We start with a 94-residue helical minibinder that has no settled way of sitting on its target: the prediction cannot place it with any confidence. The target is a bacterial PTS EIIA type-2 domain-containing protein, and its sequence here may cover just one domain.

The target reads: MELAKLIDKGFIKILKATTKDEALSELIDLLGQRSEVKNIAELKKMIFYREKLMSTGIGLGIAIPHIRVAGIEKPVVVVGLSPSGISDYESIDNQPVRVIIMIVAGAKQHKEYIKILSQIVSLLKNEPVRQQLFQSRSIDEVYNILIKG

The starting binder reads: PSREEVEKRIRELVRELIELGKDVTPEEVFEYWNLIRRKVKERLGDVILDKHVDWAVDRVLLFFFTGIEKVDEDREELVDILVHWLMKYYERSQ

Modelled complex:
């Protein structure tokens, strides 16, 4: 499974949120517009529950909220860019989160899901790429950076 | 087991997982995920809820991906950070 095939301009958003809960809500609202998603209210509860137990702020300005659920046949990805950063998104290096990549995958898709995570991290551990992404001012810029991986 | 015993188990596990993950290639990531899952359940399955085991495993994998460049520079700092996060799962399972 290639990350570039999962990225859709219609599901990239320049976030208005300044807090973690607001940012997750913006992206979950966008996630609910995906035809693959049948019960957004339940999915929202699951995502927030998991994030309260342990944040997915992985450092370097990146968070990857993710969950596996029944009924999803292929992974669904939604991307948020926060130009000002989200400071209350707990991250292992205590830096504000500037990019959120939210992933919902099917319960049977462990291998595909793990490969997508690996591709995201491999792309974003490159500092020049991260800086280009953080300085993006349009959805098209974010999209073009993400599909290069 | 006492909190101190659990922390010691977690610290030993984290060091082991970091060492085993150093040479993992993109093609080997799923096998490494299974290895993490097996070791977390083996070492911590009696103190972490089953539903939290998979989430702890995913967190360890994500930490490994973001921390790989730091392993050669500041390994013990990476160990301390991951131990801190996994202790949260233990504490929330009590």
């Amino acid at each position: 499974m290639e990350l570039a095939k999962l990225i859709d301009k219609g599901f990239i958003k320049i976030l208005k949120a300044t807090t973690k809960d607001e940012a997750l809500s913006e992206l979950i609202d966008l996630l609910g517009q995906r035809s693959e998603v049948k019960n957004i209210a339940e999915l929202k509860k699951m995502i927030f529950y998991r994030e309260k137990l342990m944040s997915t702020g992985i450092g370097l300005g990146i968070a990857i909220p993710h969950i596996r659920v029944a009924g999803i046949e292929k992974p669904v990805v939604v991307v948020g860019l926060s130009p000002s950063g989200i400071s209350d998104y707990e991250s292992i290096d205590n830096q504000p989160v500037r990019v959120i990549i939210m992933i919902v995958a099917g319960a049977k898709q462990h291998k595909e899901y793990i490969k997508i995570l690996s591709q995201i991290v491999s792309l974003l551990k490159n500092e020049p790429v991260r800086q280009q992404l953080f300085q993006s001012r349009s959805i098209d810029e974010v999209y073009n950076i993400l599909i290069k991986g | 087991p006492s909190r101190e015993e659990v922390e010691k188990r977690i610290r030993e596990l984290v060091r082991e997982l970091i060492e085993l993950g150093k040479d993992v290639t993109p093609e080997e990531v799923f096998e490494y995920w299974n290895l993490i899952r097996r070791k977390v359940k083996e070492r911590l399955g009696d103190v972490i809820l089953d539903k939290h085991v998979d989430w702890a495993v995913d967190r360890v994998l994500l930490f490994f991906f973001t921390g790989i460049e730091k392993v050669d520079e500041d390994r013990e700092e990476l160990v301390d950070i991951l131990v801190h996060w996994l202790m949260k799962y233990y504490e929330r399972s009590q």

Every structure and outcome we discuss comes from computation, and none from experiment. Each variant is built on the best design so far and compared with it, and a swap carries forward only if its variant scores above that design.

The first swap is T66W, on the binder's third helix, and it is predicted to be advantageous. With no reliable starting pose, we cannot say what the threonine does. The tryptophan lies against target I58, L60, I62, V121, L124 and K125, and hydrogen bonds to the backbone of I58. A broad ring with one hydrogen bond donor suits such a greasy patch, and it plausibly anchors the binder. We keep W66.

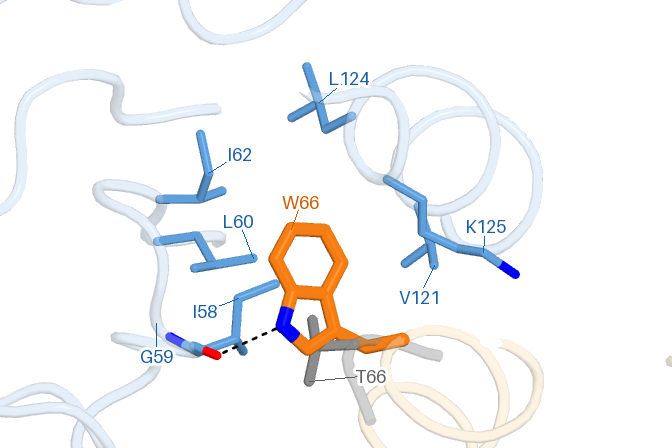
T66W, with the old side chain in gray, the new one in orange, and target residues including I58, L60, V121 and L124 in blue. In every panel, a dashed line is a polar contact in that particular model; the text counts only contacts that most of the models share.

On helix 4, we pair Y89I with R92L, and the variant scores about level with the best design so far. Binder Y89 touches target L53 and M54, whereas isoleucine reaches only M54. Leucine at 92 still meets L53 but cannot make the arginine's hydrogen bonds to the backbone of target K52 and L53. Binder H52, D58 and K88 also lose packing. These contacts seem to count for little here, and neither swap is kept.

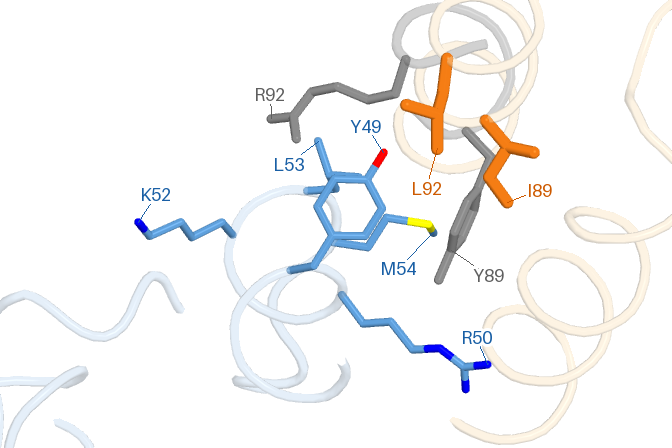
Y89I and R92L beside target K52, L53 and M54.

Now take R59D, a charge reversal on helix 3. It scores far above the best design so far. The arginine hydrogen bonds to the backbone of target S55 and rests on T56. The aspartate instead forms a salt bridge with target R50 and a hydrogen bond with target H66. The likely explanation is that this basic part of the target prefers a negative partner to another positive charge. D59 carries forward.

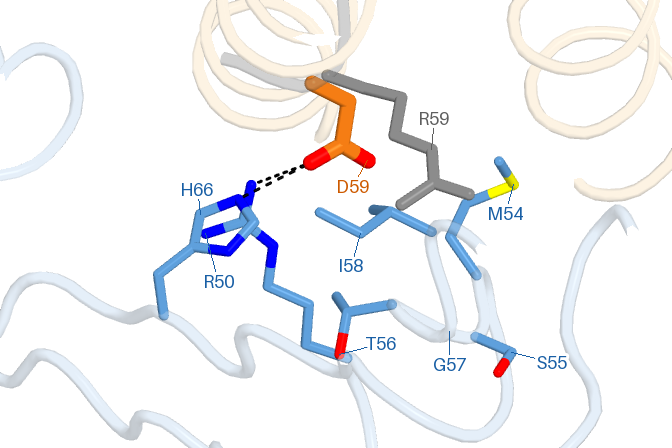
R59D with target R50, S55, T56 and H66.

Combining W66Y on helix 3 with K88V on helix 4 is predicted to be damaging. Tyrosine still covers target I58, L60 and V121, and its hydrogen bond goes to the backbone of G59, but it misses I62, L124 and K125. Meanwhile, binder K88 lies against target M54, and its valine replacement only grazes L53. The smaller ring probably fills the patch less well, though either swap could be responsible. We stay with W66 and K88.

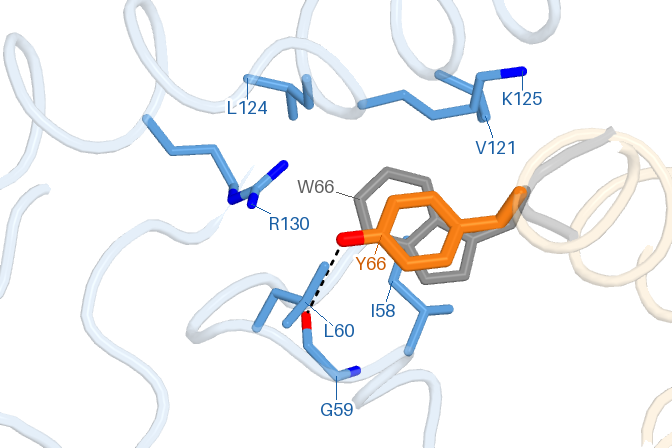
W66Y among target I58, G59, L60, V121, L124 and K125.

What about F65M, one position along helix 3? This variant scores above the best design so far. The phenylalanine's only steady contact is a hydrogen bond from its backbone to target K125. Methionine retains that bond and lays its side chain across target L117, S118 and V121, while binder W66 gives up V121. A flexible chain may fit this stretch of target helix more easily than a rigid ring. M65 joins the design.

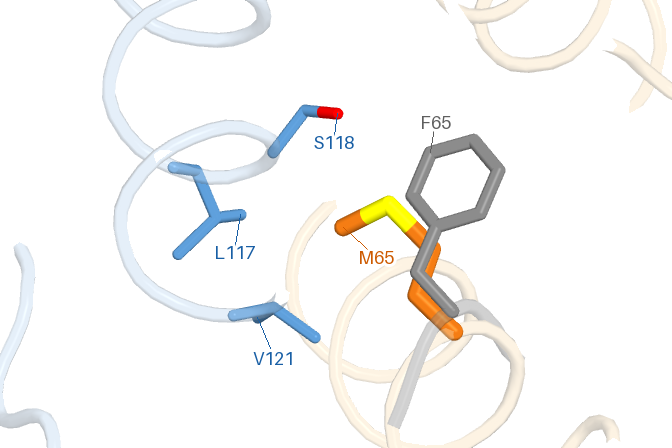
F65M facing target L117, S118 and V121.

Two more swaps on helix 3, L62E and E69R, together score below the best design so far. Binder L62 touches target I58 and L117; glutamate loses I58 and brings a charge into nonpolar surroundings. At binder position 69, a salt bridge to target K125 gives way to simple contact between two positive side chains. Both changes look unfavorable, and we cannot divide the cost between them. Both are dropped.

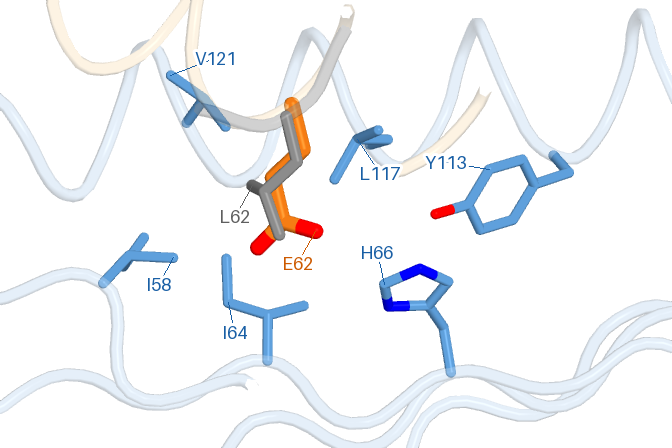
L62E with target residues including I58, H66, Y113 and L117.

The next variant carries F30Y on helix 2 and L61R on helix 3, and it is predicted to be severely damaging. Binder F30 sits against target H110, K111 and I114, but tyrosine holds only K111. Binder L61 also covers I114, whereas arginine leaves it and puts a positive charge near target R68. Elsewhere, binder W33 loses target H110, although W66 regains target V121. Lost packing around I114 and charge repulsion are both plausible causes, and neither swap is tested alone. F30 and L61 remain.

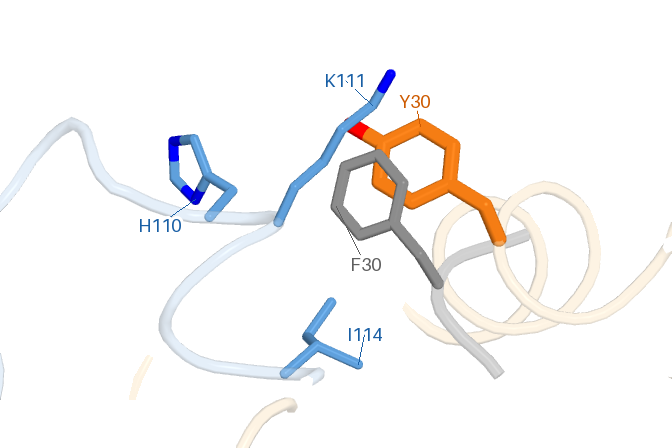
F30Y next to target H110, K111 and I114.

I81M, on helix 4, is predicted to be tolerated, with no real change. Isoleucine and methionine alike only brush target I92, so this position appears peripheral. Binder V29 picks up target S118 as binder F63 lets go of I92. We retain I81.

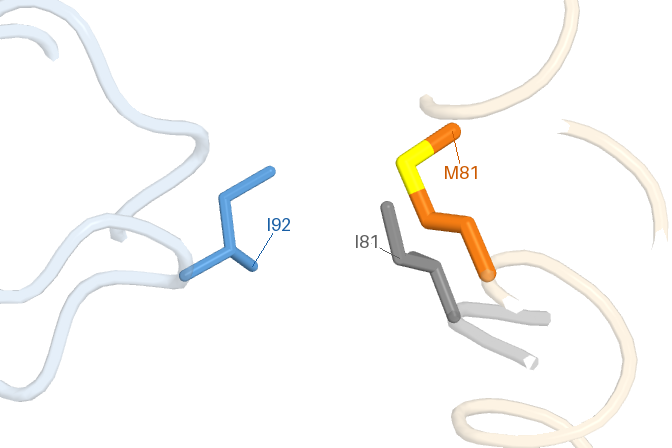
I81M and target I92.

Enlarging a helix 3 ring with F63W leaves the score about where it is. The phenylalanine touches target M54, I58 and I92, and the tryptophan only the latter two. Binder M65 also loses its backbone hydrogen bond to target K125, and binder W85 loses I92. There seems to be room for extra bulk but no reward for it, so F63 stays.

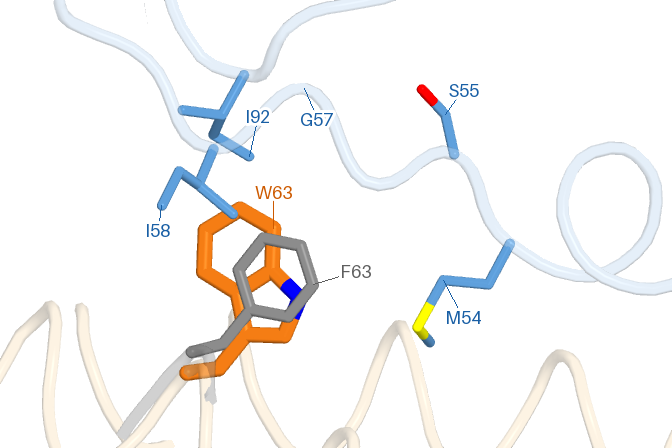
F63W near target M54, I58 and I92.

Early in helix 3 comes H52I, which scores on a par with the best design so far. The histidine hydrogen bonds to target Y49 and leans on Y49 and L53. Isoleucine has no polar group and hardly reaches L53, while binder V29 gains target S118. We can infer that the histidine's contacts are dispensable, but the swap is not adopted.

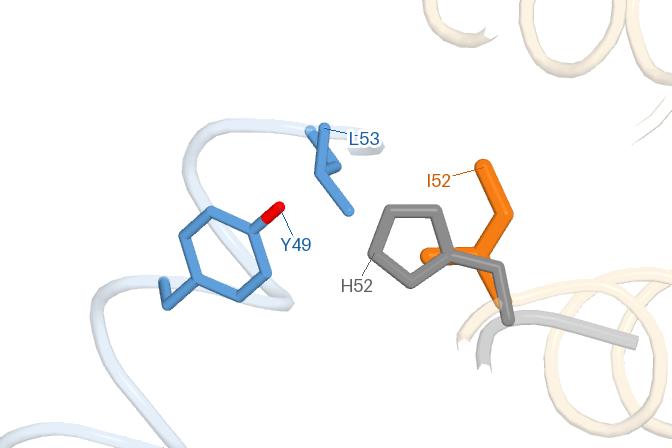
H52I alongside target Y49 and L53.

Now we make V29Y on helix 2 together with G67N on helix 3, and the pair is predicted to be advantageous. The valine touches target I114, while the longer tyrosine rests on S118, a turn along the same target helix. The glycine has no steady partner, and asparagine only skims target K125. Binder W66 recovers target V121, and M65 loses its backbone hydrogen bond to K125. The rearranged packing may help, but we cannot credit either swap alone. Both carry forward.

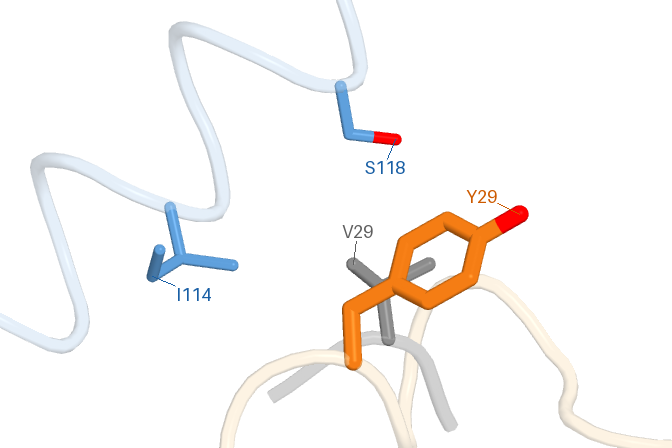
V29Y with target I114 and S118.

Shortening an acid on helix 3, with E69D, is predicted to be neutral. Aspartate makes the same salt bridge to target K125 as glutamate, though binder R92 loses its hydrogen bond to the backbone of target K52. A flexible lysine can presumably meet an acid of either length. We keep E69.

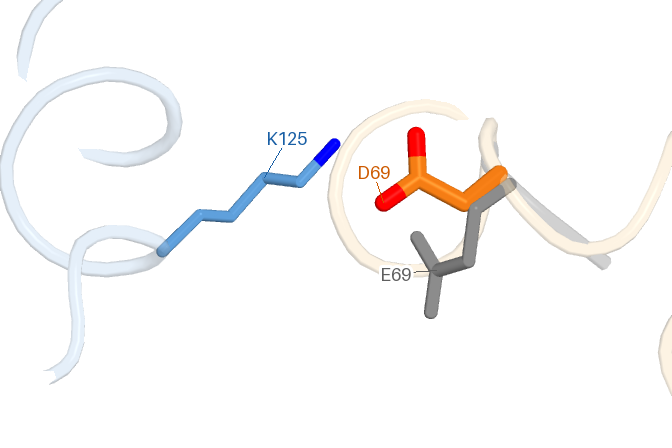
E69D opposite target K125.

With W85V on helix 4, the variant scores above the best design so far. The tryptophan touches target M54 and I92. Valine keeps only M54, and the neighboring binder residue H84 now reaches M54 too. Removing bulk may let the helix settle around that methionine, although the contacts alone do not clearly explain the gain. V85 goes into the design.

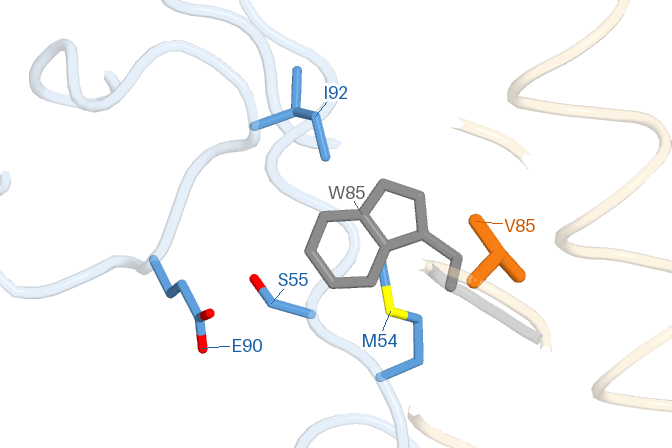
W85V near target M54, S55, E90 and I92.

We return to Y89I on helix 4, this time alone, and it is predicted to be tolerated. As before, isoleucine holds target M54 and gives up L53. Binder D59 gains contact with M54, while D58 loses its salt bridge to target R50. Both variants with this swap suggest that the ring is optional, but with nothing gained, Y89 stays.

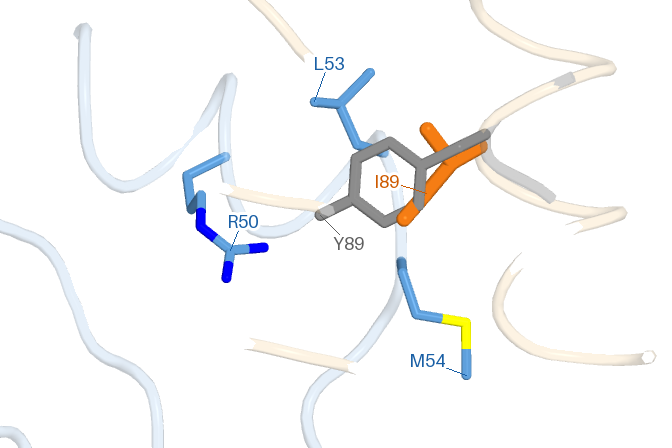
Y89I beside target R50, L53 and M54.

M65E puts an acid on helix 3 and scores about the same as the best design so far. Where methionine spans target L117, S118 and V121, glutamate touches only S118 and hydrogen bonds to it. Binder D58 loses its salt bridge to target R68, and binder L61 and L62 lose target I114 and L117, respectively. The new bond may offset these losses, and the earlier gain from F65M may owe more to flexibility than to greasiness. We retain M65.

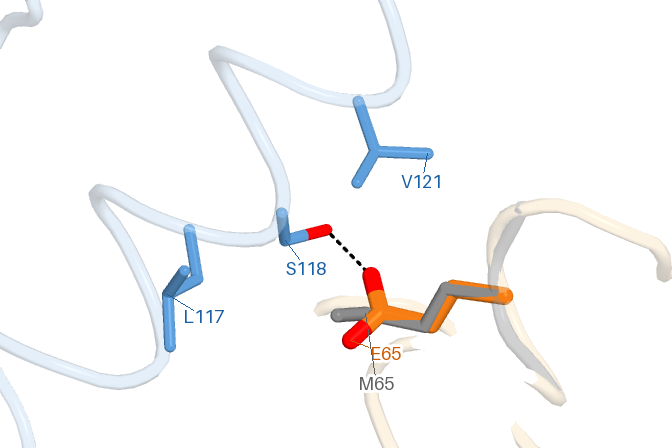
M65E facing target L117, S118 and V121.

On helix 4, H84W makes no appreciable difference to the prediction. The histidine touches target M54, and tryptophan adds I92. Binder I81 also gains I92, and D59 gains M54, while binder D58 trades its salt bridge with target R68 for a hydrogen bond to target Y113. More contact does not automatically mean a better design, and H84 stays.

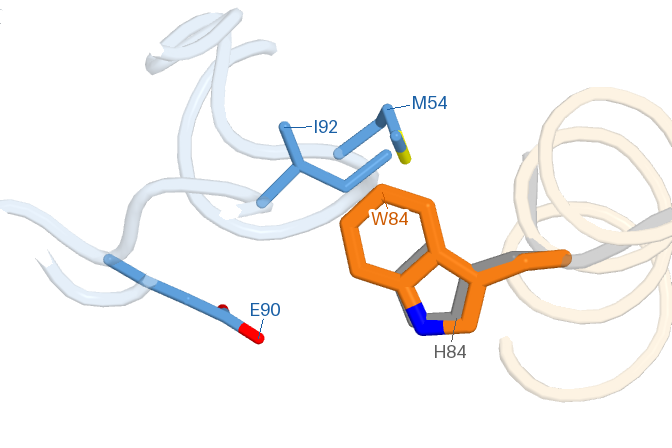
H84W with target M54, E90 and I92.

Trimming a side chain near the end of helix 4, with R92A, is predicted to be tolerated. Alanine still touches target L53 but lacks the arginine's hydrogen bond to the backbone of target K52. As the variant containing R92L also suggests, that bond seems to contribute little. The swap is not kept.

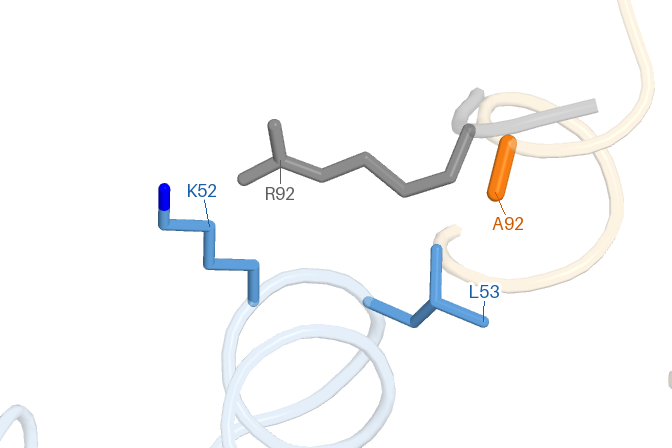
R92A next to target K52 and L53.

The best design overall therefore carries V29Y, R59D, F65M, T66W, G67N and W85V. It scores far above the start, and its interface is predicted with confidence.

Its sequence is: PSREEVEKRIRELVRELIELGKDVTPEEYFEYWNLIRRKVKERLGDVILDKHVDWAVDDVLLFFMWNIEKVDEDREELVDILVHVLMKYYERSQ

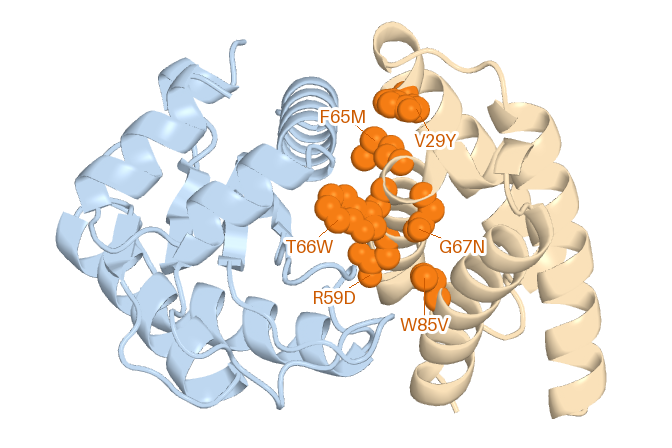
The whole final complex, with the target in pale blue, the binder in pale orange, and side chains that differ from the start as orange spheres.

So what does this target want from a binder? The predictions favor an interface centered on helix 3, with two kinds of chemistry. One is a large aromatic anchor, tryptophan at binder position 66, covering the patch around target I58, L60, I62, V121 and L124. The other is negative charge facing the target's basic residues: aspartate at binder position 59 for target R50 and H66, with binder D58 bridging to target R50 and R68, and an acid of either length at 69 for target K125.

Around these, the favored design keeps binder F30, W33, L61 and L62 against the target helix bearing I114 and L117, with binder W55 on target Y49, R50 and L53. The predictions prefer a flexible side chain to phenylalanine at binder position 65, valine to tryptophan at 85, and Y29 with N67 as a pair. Binder positions 52, 63, 81, 84, 89 and 92 accept the alternatives tried without benefit.

The warnings all come from paired swaps, so they are less certain. The predictions argue against shrinking the anchor at binder position 66 along with K88, against pointing arginines at target R68 or K125, and against adding polarity at binder positions 30, 61 and 62, where nonpolar side chains meet the target's nonpolar surface.